An arginine on a loop of the target offers a binder several things at once: a positive charge, a long side chain to lean against, and backbone groups for hydrogen bonding. The target is a VCBS repeat-containing protein from Rhodocyclales, possibly a single domain of it, and the binder is a helical miniprotein of 80 residues.

Target sequence: MACAAPQSLEEGLFGGITAEALPMADRREIAEQIAVGDYALTLRNGQVEVADAICAGKATLPVVKVLDLNGDGAPEVLVQAGNACSHGTTGRGVWLFVRQDGRWRAEINVVAALAEVALTRTGGWSDLHLMGRSHCIGLWTRAGGDYGYARSIHPDGSPCTP

Starting binder: MTIEELVDLIMLLFYMYISRKKAKEIEENFDLEIVEKLLEQLEEYEDEIVNNPEYHYVVEPFDTVIYYLRRFRYKLLKRR

Modelled complex:
Amino acid sequence: MACAAPQSLEEGLFGGITAEALPMADRREIAEQIAVGDYALTLRNGQVEVADAICAGKATLPVVKVLDLNGDGAPEVLVQAGNACSHGTTGRGVWLFVRQDGRWRAEINVVAALAEVALTRTGGWSDLHLMGRSHCIGLWTRAGGDYGYARSIHPDGSPCTP
Amino acid sequence: MTIEELVDLIMLLFYMYISRKKAKEIEENFDLEIVEKLLEQLEEYEDEIVNNPEYHYVVEPFDTVIYYLRRFRYKLLKRR
């Protein structure tokens, strides 16, 4: 049997996540953050859509992962969502939410087809590979107290010029 | 402008926007006329960028740059 349609943005994003993995207050705060700003999301007609009315009726099909990127046992949250209306031909975007000083922030919110946790680390935090149609991988690191684009690399880590 | 020149500019603007520190420099140096001309060029070449395998690496940069330029145009129009 299919599950009932979500009744809130929070439910549309996190309905498949256990309370142990991500407490309800954190879910609410992240949903509030993702509902404003670039590529803002909303619930419309039982599905997660981009809030801009020009994209009404178009599902974003969110994929949400709860991660531990620095090994401290506290969660980080990766959201992948979007469609051609909001994110062009790439069709997807990547958000990364990190809680710092008692608040969640989107340290990443960019157009990218896919994000993966890299095997490399910077300053105690896992690096991220953001990927798309390019033969280069976008390497994102948390060297300066939040995640930022560092450089483009080949899969072996060597410099890649797009 | 040729497509090669436009692609070079797309890549430059892309890396400036995603660095966050440099996005302000774009907004301080571009006026409405420049932004509208760039958007016209992006829209003119969209099909070639999307459909030509030679330019597949440009697609994510293209989508990023056009999004931010459209938002900046909106900000500039509100000031008038």

All structures and binding effects here are computed, not measured.

That arginine is R133. At the start, the binder's fourth helix runs from it past the target's T90 and V111 to D38 and Y39, while the first helix meets the target's W140 and Y149. Substitutions always refer to the binder.

## Design 1: H56S+R80Q

H56S+R80Q is predicted to strengthen binding. H56, in the fourth helix, rests against the target's R133, which the smaller serine only grazes. Position 80, at the binder's tail, has no lasting target contact as either residue. Less bulk beside R133 may help, but the two effects cannot be separated. Both substitutions are carried forward.

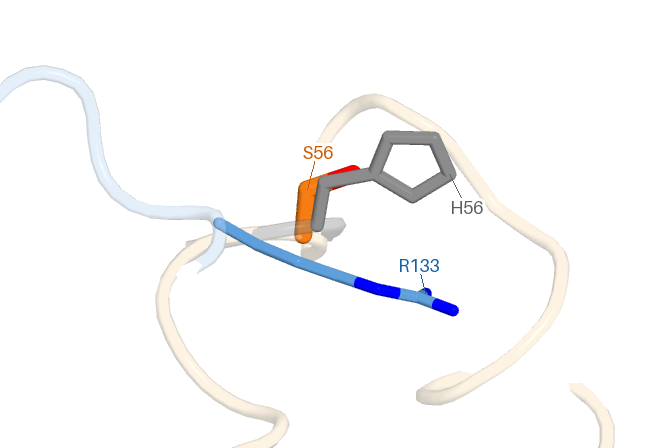
H56S beside R133, with the old side chain in gray, the new one in orange and the target's residues in blue. Only one of the repeated predictions is pictured each time, with dashes for its possible hydrogen bonds; a bond that most other predictions lack is treated as absent in the text.

## Design 2: Y15L+I18W+Y57Q+R71H

Y15L+I18W+Y57Q+R71H scores far below the best design so far, and the complex cannot be modelled reliably. In the first helix, Y15 had touched the target's Y149, and I18 both W140 and Y149. In the fourth, Y57 had met S134 and P162, and R71 had formed a salt bridge with D38. Any of these changes could be responsible, and none is kept.

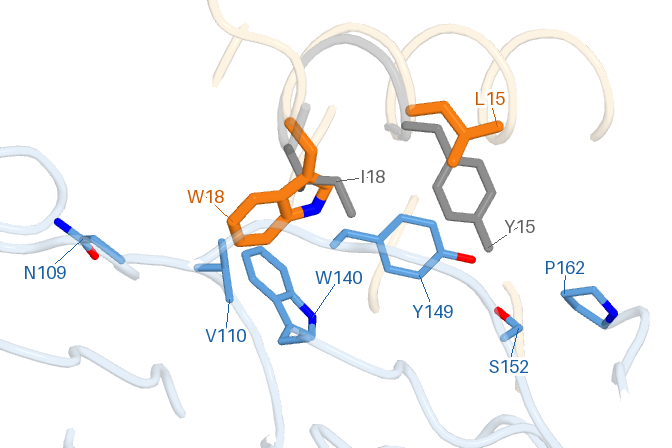
I18W and Y15L, laid onto the earlier pose, near the target's V110, W140 and Y149.

## Design 3: Y57A+D63Q

For Y57A+D63Q, the predicted effect is strongly negative, with no dependable binding arrangement. Alanine removes the ring that lay against the target's S134 and P162. Glutamine lengthens and neutralizes D63, which hydrogen-bonded to the T89 and T90 backbone and the T90 side chain. A short carboxylate suits such a loop, though either substitution could explain the result. The pair is dropped.

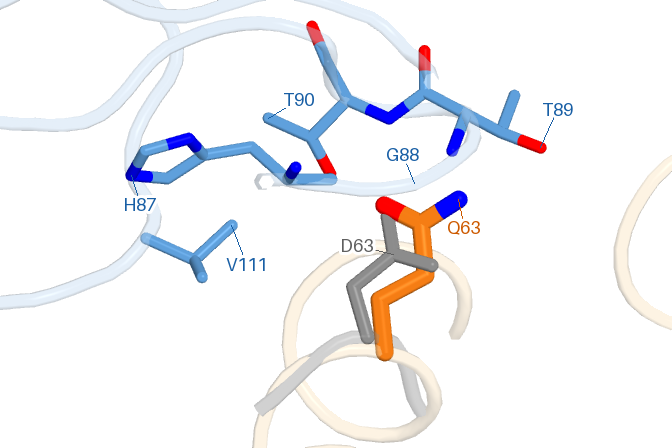
D63Q, laid onto the earlier pose, beside the target's H87, G88, T89, T90 and V111.

## Design 4: Y68F

With Y68F, the modelled interface improves greatly. Removing the hydroxyl from this fourth-helix residue ends its hydrogen bond to the target's D38, and the phenylalanine finds no stable partner. The binder shifts, however: its Y17 now bonds to the N109 backbone, and its T64 touches V110 and bonds to the V111 backbone. Some contacts with S134, T89 and D38 are lost. The old hydrogen bond may have held the binder in a less favorable position. Y68F is retained.

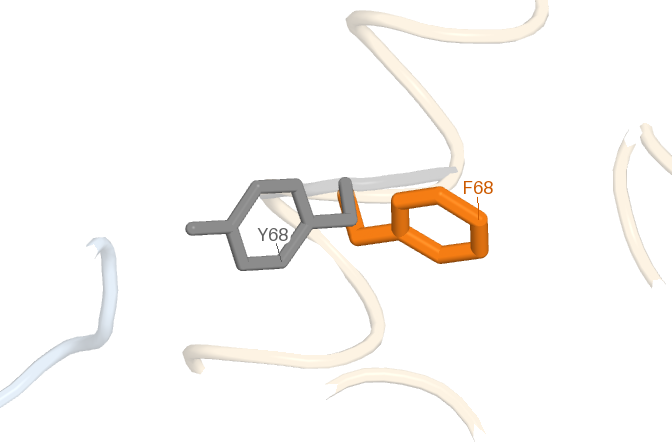
Y68F, with the old binder laid onto the new pose and no target residue close enough to be drawn.

## Design 5: Y67H

Y67H is predicted to bind much more weakly than the best design so far. Y67, in the fourth helix, lies against the target's H87 and N109 and hydrogen-bonds to N109, whereas the shorter histidine meets Y39 instead. The binder's D63 also loses contacts along H87 to T89. In this setting, new contacts from the binder's F14 and Y17 apparently cannot compensate. The substitution is set aside.

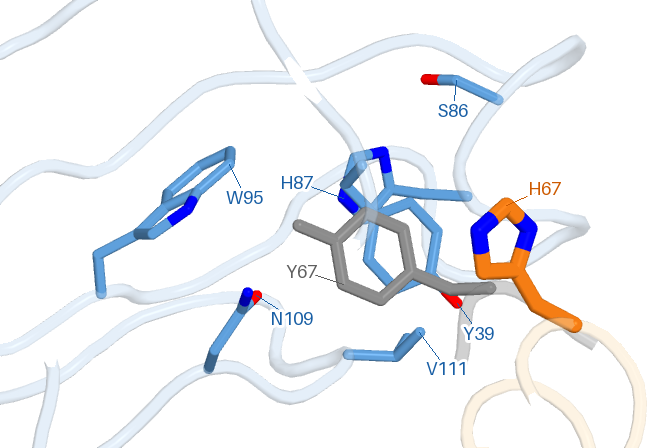
Y67H among the target's Y39, H87 and N109.

## Design 6: R20Q+V50I+R71H+Y74Q

R20Q+V50I+R71H+Y74Q has a large negative predicted effect and leaves the binder's placement uncertain. R20, in the second helix, had paired with the target's D146 while sitting near the like-charged R105. V50, in the third, had touched T89 and bonded through its backbone to R133. R71 had bonded to the V36 backbone, and Y74 had covered V36 to D38. The cause cannot be singled out, and the set is discarded.

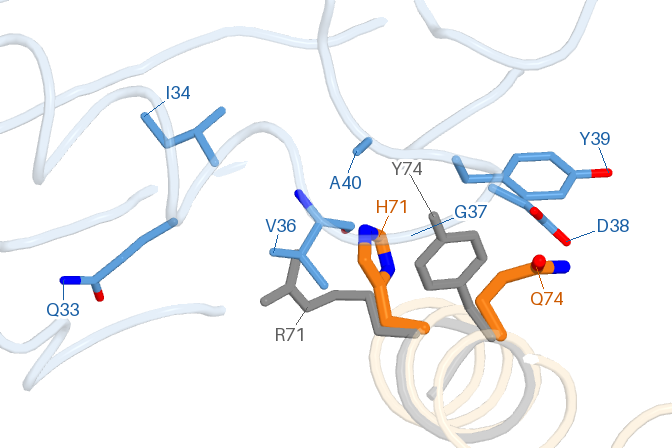
R71H and Y74Q, laid onto the earlier pose, near the target's V36, G37, D38 and Y39.

## Design 7: Y15M+Y17K+P61M+Y67H

Y15M+Y17K+P61M+Y67H scores above the best design so far, and the pose shifts. In the first helix, K17 keeps the tyrosine's bond to the target's N109 backbone, lies against Y39 and adds a salt bridge with D38. M15 largely withdraws from Y149, while M61 reaches that ring, as the proline did not. Replacing proline may also steady the fourth helix.

H67 trades the tyrosine's N109 contact for hydrogen bonds to the S86 and G88 backbone, staying against H87. The binder's F14 settles against V110, W140 and Y149, though V50 and E60 give up contacts at T89 and T90. Y67H alone scored far lower, so its effect seems to depend on its companions. All four are carried forward, with no individual credit.

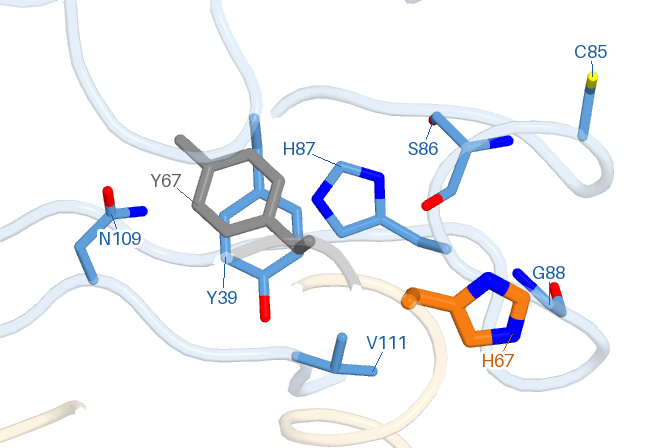
Y67H beside the target's S86, H87, G88 and N109.

## Design 8: Y57F+R71E

The modelled interface deteriorates sharply with Y57F+R71E. R71 now forms a salt bridge with the target's D52, bonds to the C85 and S86 backbone and leans on Y39. Glutamate loses all this and puts a negative charge near D52. F57 keeps the P162 contact but not T161, and the binder shifts. Charge reversal is the likelier cause, although it is not tested alone. Neither substitution stays.

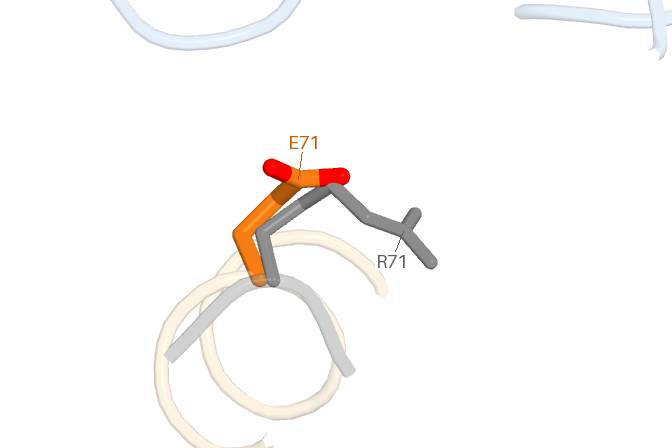
R71E, with the old binder laid onto the new pose and no target residue near enough to be drawn.

## Design 9: R20K+K75R

R20K+K75R is predicted to weaken binding considerably. K20 exchanges the arginine's contact with the target's like-charged R105 for a salt bridge with D146, which looks favorable. Position 75 only brushes the target, at V36 before and D38 after. These local changes do not explain the result, but the binder's T64 and F68 lose their contacts with Y39, and H67 no longer rests on S86. The pair is not kept.

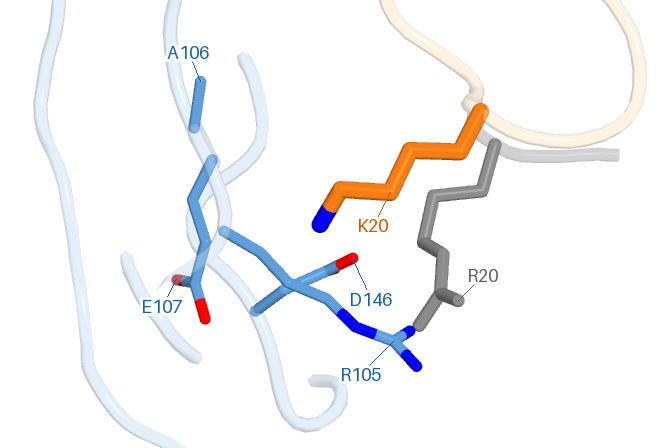
R20K near the target's R105 and D146.

## Design 10: K17D+Y57F+D63Q+T64W

K17D+Y57F+D63Q+T64W falls far below the best design so far, with no trustworthy model of the complex. Aspartate replaces the lysine paired with the target's D38, and glutamine removes the charge by which D63 now pairs with R133. Tryptophan may crowd the site where T64 fits against V110 and V111, and Y57 loses its hydroxyl near T161 and P162. Several explanations are plausible, and the set is dropped.

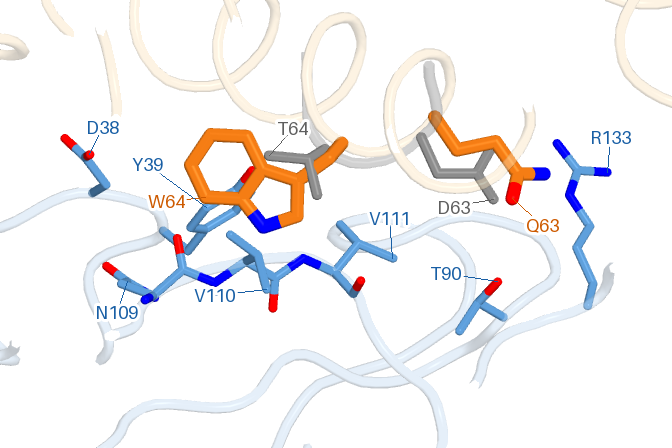
T64W and D63Q, laid onto the earlier pose, near the target's T90, V110, V111 and R133.

## Design 11: V50S+F62S

Much weaker binding is predicted for V50S+F62S. Serine replaces the nonpolar contact between V50 and the target's R133 with a hydrogen bond. Position 62 has no persistent target contact either way, but its ring may support the binder's own fold. Farther off, the binder's E27 approaches the like-charged D38, F68 leaves Y39 and Y74 leaves A53. Both substitutions are discarded.

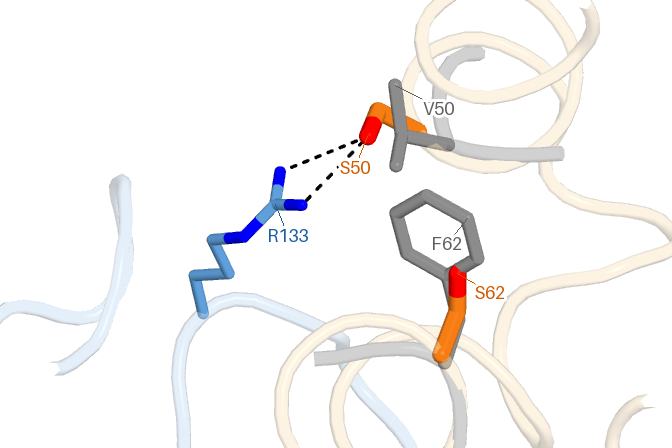
V50S and F62S, shown with the target's R133.

## Design 12: I18W

I18W scores well below the best design so far, by a large margin. Isoleucine lies against the target's W140, while tryptophan moves to V110, and the binder's T64 loses its backbone hydrogen bond to Y39. The larger ring probably does not fit the isoleucine's place, which may also have contributed in design 2. I18 stays.

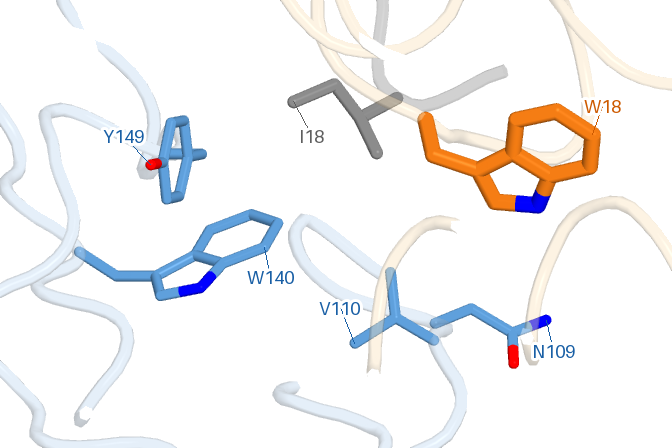
I18W among the target's N109, V110, W140 and Y149.

## Design 13: E60D

E60D leaves predicted binding about the same. E60, in the fourth helix, bonds to the target's R133 and S134 backbone and to the S134 side chain. Aspartate keeps the backbone bonds and adds one to G132, but loses the side-chain bond, and the binder's D63 releases T90. The changes seem to balance, and E60 is retained.

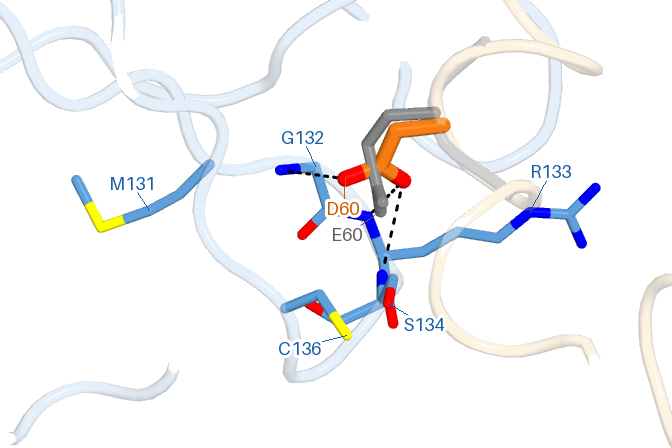
E60D beside the target's G132, R133 and S134.

## Design 14: E60Q

The predicted effect of E60Q is roughly neutral. Glutamine leaves the target's G132 to S134 stretch to touch L130 and bond to its backbone, and D63 again releases T90. A negative charge therefore appears unnecessary here, perhaps because another backbone partner is within reach. E60 remains.

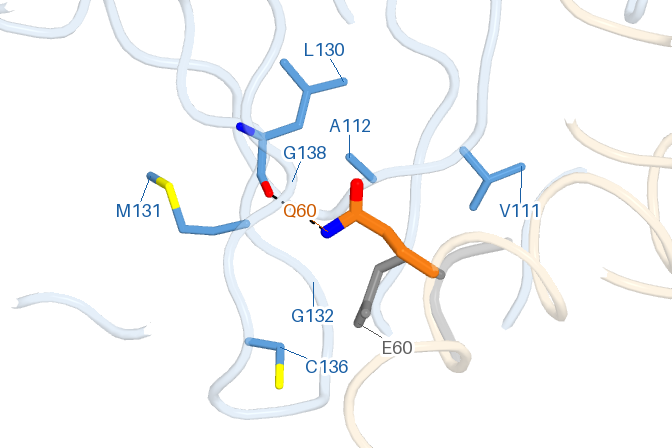
E60Q near the target's L130, M131 and G132.

## Design 15: D63N

D63N is predicted to weaken binding greatly. Asparagine is about the size of aspartate but uncharged. It keeps the contact with the target's V111 and gains a backbone bond to Y39, but loses the R133 salt bridge and the T90 hydrogen bond. The binder's S56 and V59 also leave S134. The charge seems important, consistent with both designs containing D63Q, and D63 stays.

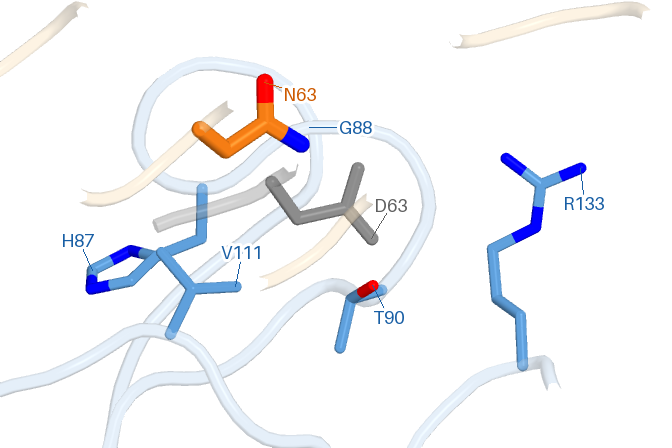
D63N among the target's T90, V111 and R133.

## What this target wants

The best overall is design 7, carrying H56S+R80Q, Y68F and Y15M+Y17K+P61M+Y67H. It is predicted to bind far more tightly than the starting binder, with a confidently modelled interface.

Final binder: MTIEELVDLIMLLFMMKISRKKAKEIEENFDLEIVEKLLEQLEEYEDEIVNNPEYSYVVEMFDTVIHFLRRFRYKLLKRQ

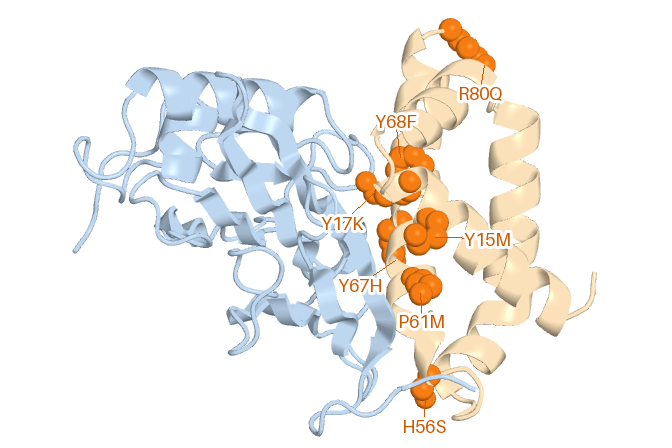
The final complex, with the target in pale blue, the binder in pale orange and the side chains that differ from the start as orange spheres.

The predictions favor complementary charges, most clearly aspartate at binder position 63, facing the target's R133 and T90. Arginine at 71 and lysine at 17 suit the target's D52 and D38, though neither is tested alone.

They also favor well-fitted nonpolar side chains: the binder's F14, I18 and M61 cover the target patch formed by V110, W140 and Y149. Phenylalanine is preferred to tyrosine at 68, where it finally rests against D38 and Y39. The binder's T64 and H67 supply hydrogen bonds to the target's backbone, with histidine favored only alongside its accompanying substitutions. Position 60 tolerates glutamate, aspartate or glutamine.

The predictions argue against neutralizing D63 or enlarging I18 to tryptophan. Less certainly, since these changes come in combinations, they discourage acids at 17 or 71 and the replacement of V50 and F62 together with serine.